The target is a DUF960 domain-containing protein from Bacillota: MFKKNNRYVTIGVNEEVDIRLQLIMWSMIDKLKEEGNVELDYLQVFKIRKEENKIVISQRQEVPEYSCTYEIDIEDIQIEDEIKVYVIDSGEYSTMLFPSEY

The starting binder is a nanobody, numbered sequentially along its chain: QLQLVESGGGLVQAGGSMRLSCAASGTISNYYVGWHRQAPGKQRELVAKIGGDYTYYDDSVKGRFTISRDNTKNTVYLQMNSLKVEDTAVYYCAAILLGEEPVRYWGQGTQVTVSS

Predicted starting complex, target first:
């Protein structure tokens, strides 16, 4: 699941989510895959918010249940509200998208 | 709310075949639908899924199991061939709708027991 060469991002996410955050979300999936301690779910749910000067990215999957939070100091990214992003594997490719684009 | 009902489980000898059915209460053509299984003392694991025109199989079942969908009957099938004792588990059908809150609907499960 989530093969590196078959990853897609919607136009909406690509235009509205900073590329650094996109790369971090893919990297969080890659780290979970590499560690091998938890099987990957084909739906990954990300939530991105800003707390003071930190960006907080949470990752969650249901089966098996897993969650992780990553914090990064990026001062030039503004997030007014929480951003929800899905990454779903369809079997041959995976896509990063907003809930509204489904 | 989508309802899913599994059928087709039971007792089968190793090397045998079995077909599971997952009947949905509504249209499932736009869902990601999968089969999961849970053996005693183990975590529930994805076995196979179908979404759009694409399928996925866990490595433990590749070449032995086939997932298929009949959208006119709102039914997803799991054909299980060359069954092994290790395939013994409760098999669950699941369908996922993304929306604003992702919702995964589950069936109640069907027992598959493979005897040597």
């Amino acid at each position: 699941m989530f093969k590196k060469n078959n990853r897609y991002v919607t136009i909406g996410v690509n235009e509205e989510v900073d590329i650094r955050l996109q790369l971090i979300m893919w990297s969080m999936i890659d780290k979970l895959k590499e560690e091998g301690n938890v099987e990957l779910d084909y739906l990954q749910v990300f939530k991105i918010r800003k707390e003071e000067n930190k960006i907080v990215i949470s990752q969650r999957q249901e089966v098996p249940e897993y969650s992780c939070t990553y914090e990064i100091d990026i001062e030039d990214i503004q997030i007014e509200d929480e951003i929800k992003v899905y990454v779903i594997d369809s079997g041959e490719y995976s896509t990063m998208l907003f809930p509204s684009e489904y | 709310q989508l309802q899913l009902v599994e059928s087709g489980g039971g007792l089968v000898q190793a090397g045998g075949s079995m077909r599971l059915s997952c009947a949905a209460s509504g249209t499932i053509s736009n869902y990601y639908v999968g089969w999961h299984r849970q053996a005693p003392g183990k975590q529930r694991e994805l076995v196979a899924k179908i979404g759009g025109d694409y399928t996925y199989y866990d490595d433990s079942v590749k070449g032995r199991f086939t997932i298929s969908r009949d959208n006119t009957k709102n039914t997803v099938y799991l054909q299980m061939n060359s069954l092994k004792v290790e395939d013994t588990a409760v098999y669950y059908c699941a369908a996922i709708l993304l929306g604003e809150e992702p919702v995964r609907y589950w069936g109640q499960g069907t027992q598959v027991t493979v005897s040597s």

All structures and binding effects described here are computed predictions rather than experimental measurements.

When it comes to p.Leu98Val, in the binder's CDR3, predicted binding gets worse than in the starting design. Leu98 lies against target Leu43, Tyr86, Ile88 and Tyr102 and makes a backbone hydrogen bond to Tyr86. The valine design has no reliable pose, but its shorter side chain probably cannot span this hydrophobic patch.

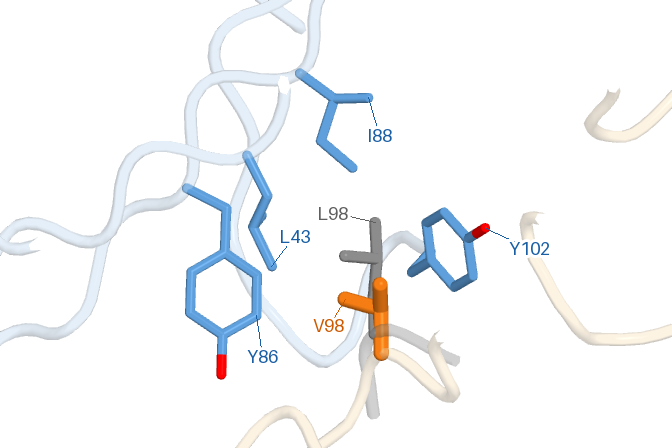
p.Leu98Val, with the old side chain gray, the new one orange, and target Leu43, Tyr86, Ile88 and Tyr102 blue. The close-ups each come from a single predicted structure, whose polar contacts are dashed; the text follows the consensus of the predictions, so the two can differ.

The predicted binding outcome for p.Gly99Met, also in CDR3, is a loss against the running best. Gly99 hydrogen-bonds through its backbone to target Tyr86, whereas the mutant cannot be placed with confidence. The loop may need a backbone shape that glycine adopts most easily.

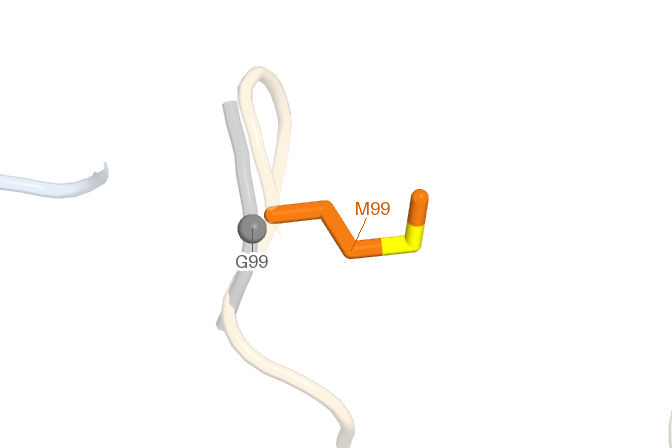
Close-up of p.Gly99Met, with no target residue near enough to draw.

With p.Glu101Trp in CDR3, the binder is predicted to underperform the running best. Glu101 forms a salt bridge with target Lys84, which neutral tryptophan cannot replace. The new binding geometry is uncertain, but losing that charge pair is a plausible cause.

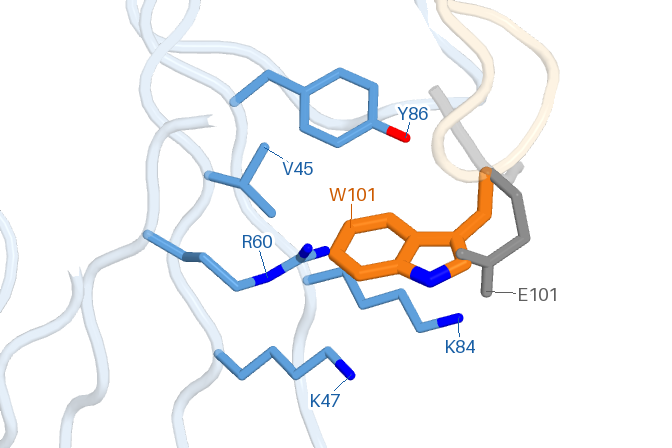
p.Glu101Trp with target Val45, Lys47, Arg60, Lys84 and Tyr86.

With p.Gly99Val, the binder is expected to hold the target less firmly. No dependable complex shows whether the backbone bond to target Tyr86 survives. Valine branches close to the backbone and may restrict a turn that glycine allows.

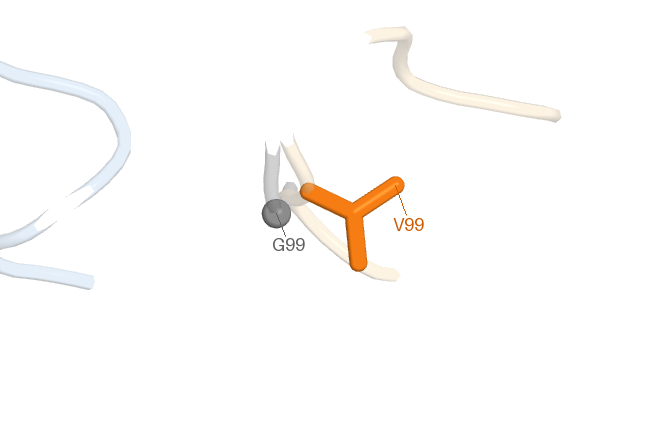
Close-up of p.Gly99Val in the binder.

For p.Tyr54Asn, in CDR2, predicted binding improves, and this design becomes the running best. Tyr54 rests against target Glu92 and Tyr93, while Asn54 meets Ser90 in the same target loop. A small polar amide may suit this largely polar loop better than a bulky ring does.

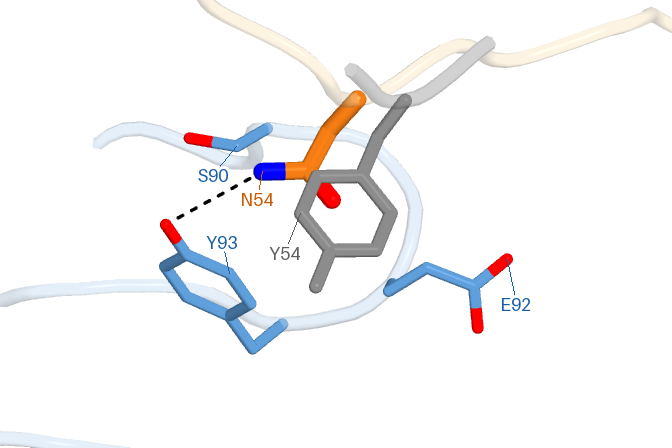
p.Tyr54Asn beside target Ser90, Glu92 and Tyr93.

Against the running best, which now carries Asn54, the computed outcome for p.Leu98Asn is a large loss. Leucine's contacts with target Leu43, Tyr86, Ile88 and Tyr102 give way to an unresolved binding mode. Asparagine is close to leucine in size, but burying its amide among these hydrophobic groups is probably costly.

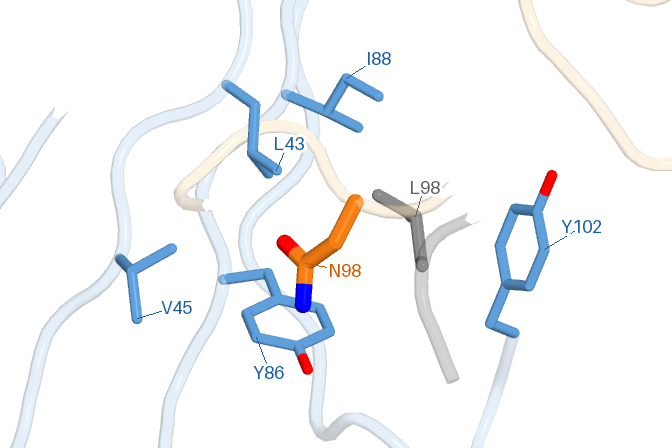
p.Leu98Asn overlaid on the earlier pose, with target Leu43, Val45, Tyr86, Ile88 and Tyr102.

With p.Pro102Trp in CDR3, the modelled binder falls far short of the running best. Pro102 fits against target Leu43 and Tyr86, and no convincing arrangement emerges with tryptophan. Proline's compact ring may both fit the available space and brace the loop.

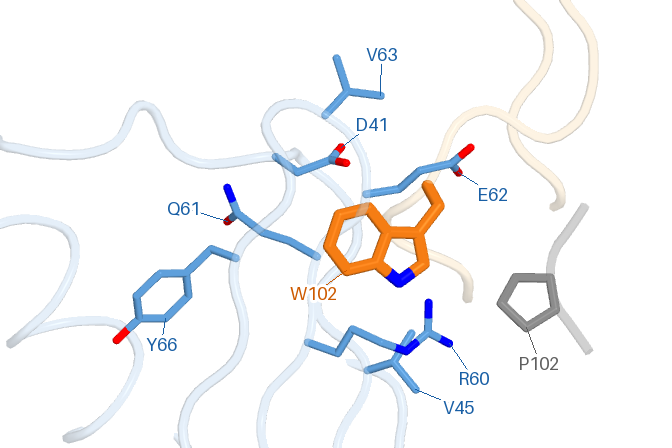
p.Pro102Trp overlaid on the earlier pose, with target residues including Asp41, Val45, Arg60 and Glu62.

With p.Glu100Met, also in CDR3, the predicted hold on the target is much weaker. Glu100 makes backbone hydrogen bonds to target Lys84 and Tyr86, and the mutant's placement is uncertain. Methionine could in principle make the same bonds, so these contacts do not explain the loss.

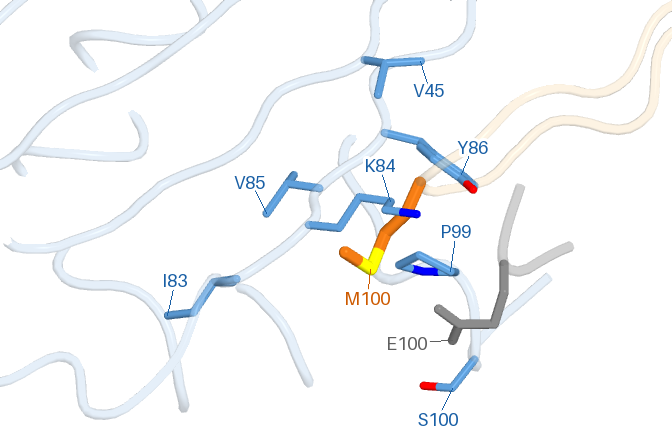
p.Glu100Met overlaid on the earlier pose, with target residues including Lys84, Val85 and Tyr86.

When it comes to p.Asn30Leu, in CDR1, predicted binding gets much worse. Asn30 makes a backbone hydrogen bond to target Tyr102, while the leucine design yields no trustworthy complex. Asparagine may help shape CDR1 for that bond, though the contact alone does not establish this.

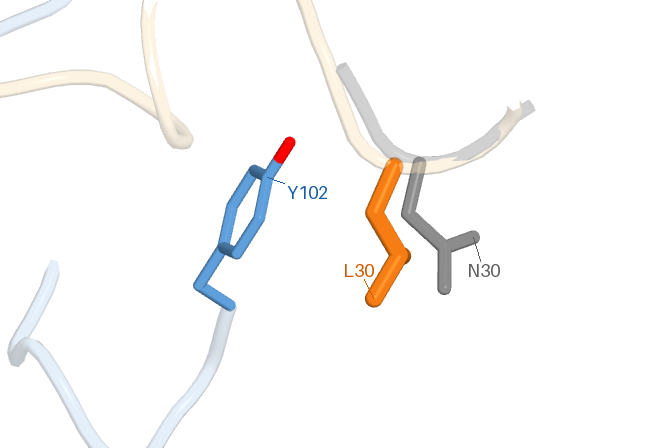
p.Asn30Leu overlaid on the earlier pose, beside target Tyr102.

The modelled outcome for p.Lys49Phe, in CDR2, is a loss relative to the running best. Lys49 touches target Tyr42 and Ser90, and engages target Asp89 through both a salt bridge and a hydrogen bond to its backbone. Phenylalanine touches all three residues but makes neither polar interaction, and binder Leu97 also loses contact with target Tyr102. Packing alone seems a poor substitute for a positive charge here.

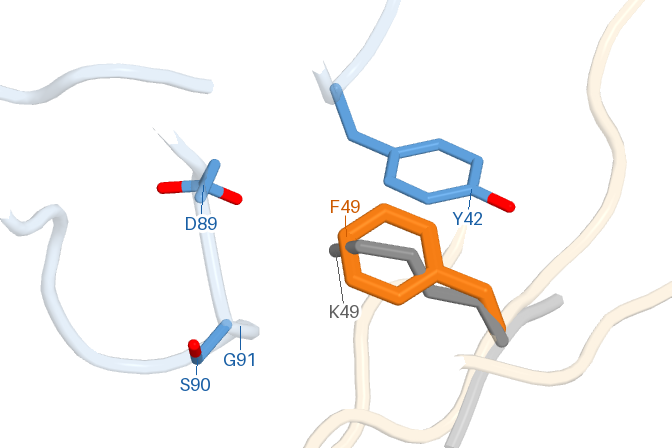
p.Lys49Phe with target Tyr42, Asp89, Ser90 and Gly91.

With p.Ile96Thr in CDR3, the binder is predicted to trail the running best by a wide margin. Ile96 sits against target Tyr42 and Leu43, and the threonine design has no well-defined position on the target. A smaller, more polar side chain probably covers this hydrophobic pair poorly.

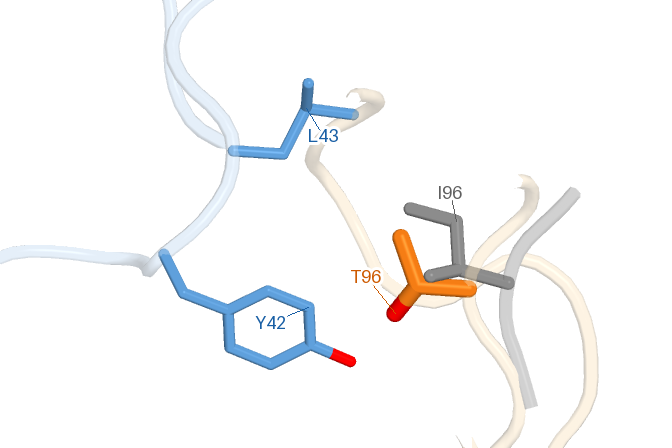
p.Ile96Thr overlaid on the earlier pose, with target Tyr42 and Leu43.

With p.Glu100Pro, the binder is expected to grip the target far less firmly. The backbone bonds from Glu100 to target Lys84 and Tyr86 cannot be assessed in the mutant, whose pose is unreliable. Proline lacks an amide hydrogen and constrains the chain, which could disrupt them. Since methionine also fares badly, the glutamate side chain itself may matter too.

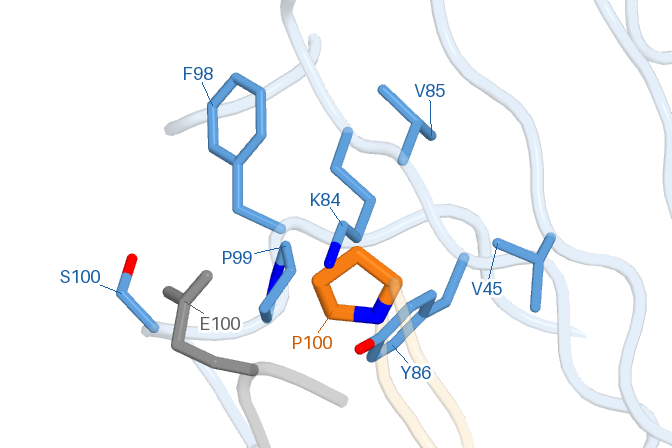
p.Glu100Pro overlaid on the earlier pose, with target residues including Lys84, Tyr86 and Pro99.

For p.Asn54Ile, computed binding gets worse. Asn54 contacts target Ser90, whereas isoleucine reaches target Ser90, Glu92 and Tyr93, and binder Tyr56 gains a contact with target Gly91. The broader contact brings no benefit, which, as with tyrosine, suggests that this loop prefers a small polar partner.

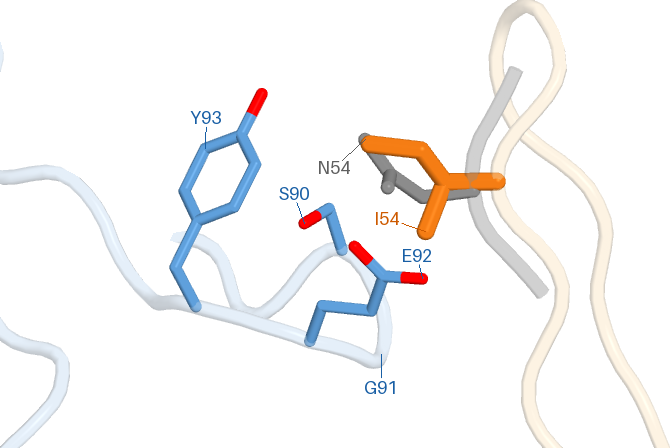
p.Asn54Ile with target Ser90, Gly91, Glu92 and Tyr93.

The predicted outcome for p.Pro102Phe, compared with the running best, is a large loss. Proline's fit against target Leu43 and Tyr86 has no reliably modelled counterpart. Like tryptophan, phenylalanine adds bulk and releases a backbone constraint, and either change could be responsible.

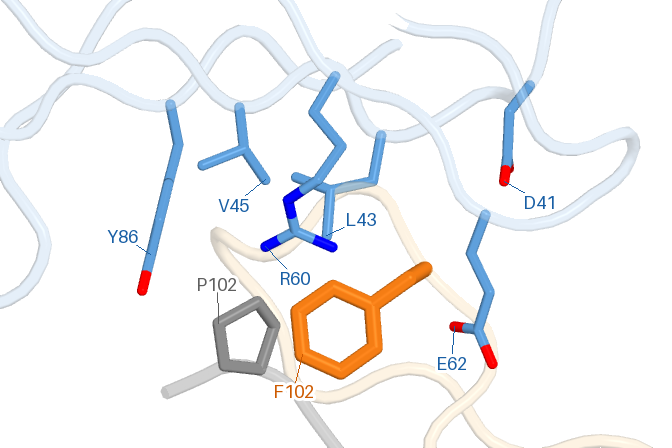
p.Pro102Phe overlaid on the earlier pose, with target residues including Leu43, Val45 and Tyr86.

With p.Gly99Tyr in place, the modelled binder greatly underperforms the running best. Glycine offers target Tyr86 only a backbone hydrogen bond, and the tyrosine design cannot be confidently positioned. Losses with flexible, branched and aromatic replacements point to a need for glycine's conformational freedom.

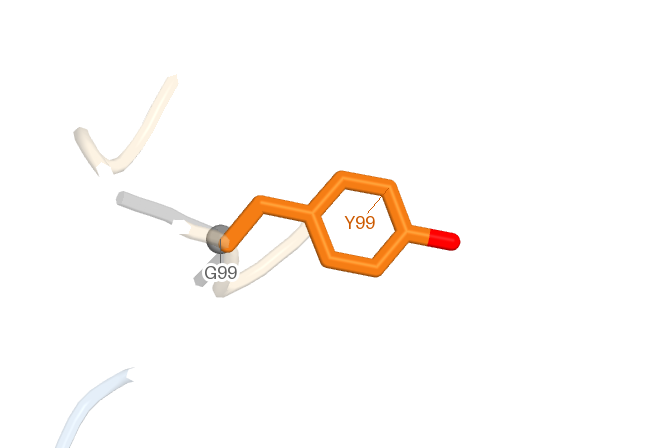
Close-up of p.Gly99Tyr, with no target residue near enough to draw.

With p.Ile96Leu, the binder is predicted to hold the target much more firmly, and the mutation joins Asn54 in the running best. Both isomers contact target Tyr42 and Leu43, so a change of partners does not explain the gain. Leucine branches one carbon farther from the backbone, which may give a closer fit.

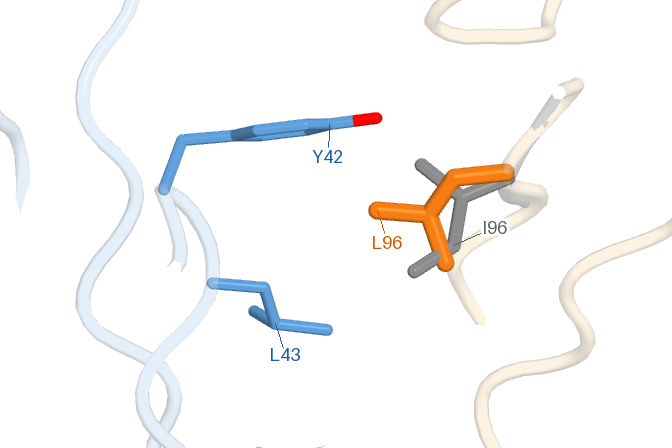
p.Ile96Leu beside target Tyr42 and Leu43.

When it comes to p.Leu96Phe, predicted binding gets far worse. Leu96 nestles against target Tyr42 and Leu43, but no credible complex emerges with phenylalanine. Hydrophobicity appears insufficient at this site, where a rigid ring may be too large.

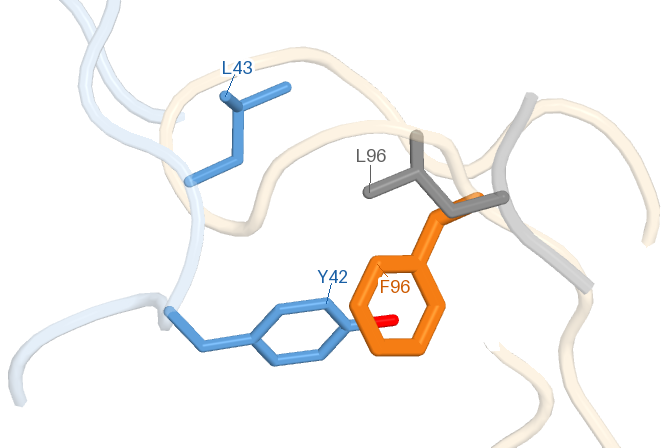
p.Leu96Phe overlaid on the earlier pose, with target Tyr42 and Leu43.

The computed outcome for p.Leu98Met is roughly a wash, and the running best keeps leucine. Both residues contact target Leu43, Tyr86, Ile88 and Tyr102. Met98 also makes the backbone hydrogen bond to Tyr86, which Leu98 lacks in the running best, without evident benefit. Methionine's long nonpolar chain seems to cover the patch about equally well.

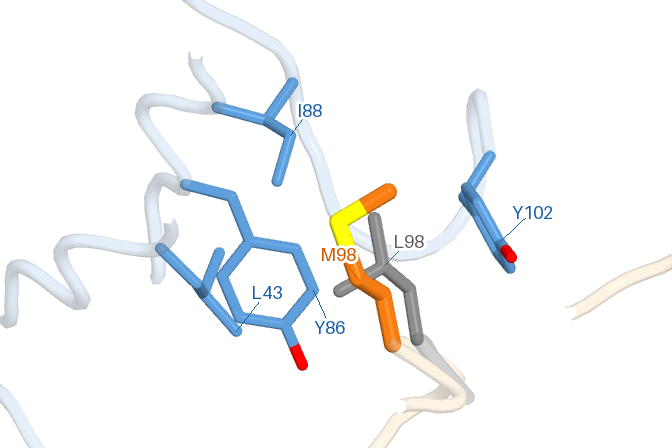
p.Leu98Met with target Leu43, Tyr86, Ile88 and Tyr102.

The best design overall carries p.Tyr54Asn and p.Ile96Leu and is predicted to bind far better than the starting nanobody: QLQLVESGGGLVQAGGSMRLSCAASGTISNYYVGWHRQAPGKQRELVAKIGGDNTYYDDSVKGRFTISRDNTKNTVYLQMNSLKVEDTAVYYCAALLLGEEPVRYWGQGTQVTVSS

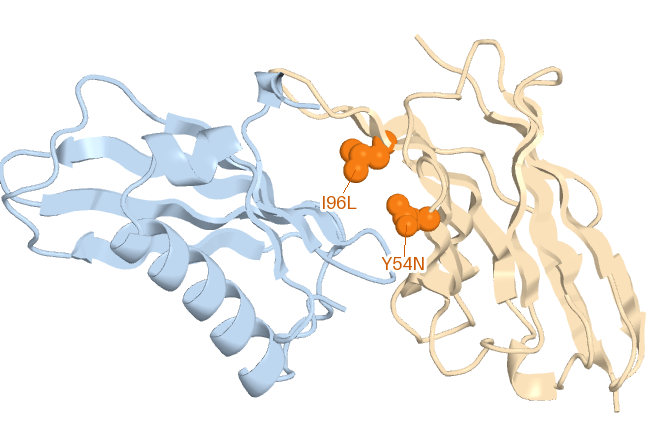
The final complex, with the target pale blue, the binder pale orange, and the side chains that differ from the start as orange spheres.

The predictions favor a binder whose CDR3 covers target Tyr42, Leu43, Tyr86, Ile88 and Tyr102 with well-fitted nonpolar side chains. Binder position 96 does best with leucine, and poorly with threonine or phenylalanine. Position 98 accepts leucine or methionine, while shorter valine and polar asparagine are disfavored. Binder Gly99, Glu100 and Pro102 are best retained, as is Asn30 in CDR1, possibly because they support the loop shapes that meet target Lys84, Tyr86 and Tyr102.

Around this core, the predictions favor polar complementarity: binder Lys49 opposite target Asp89, binder Glu101 opposite target Lys84, and a small polar residue at binder position 54, where asparagine touches target Ser90 and hydrogen-bonds to target Tyr93 in the final complex. Binder Tyr32 also lies on the hydrophobic patch, and binder Arg104 forms salt bridges with target Asp41 and Glu62, although neither is tested by mutation. The changes to avoid are trading charge pairs for aromatic rings, adding bulk at compact loop positions, and making the hydrophobic core polar.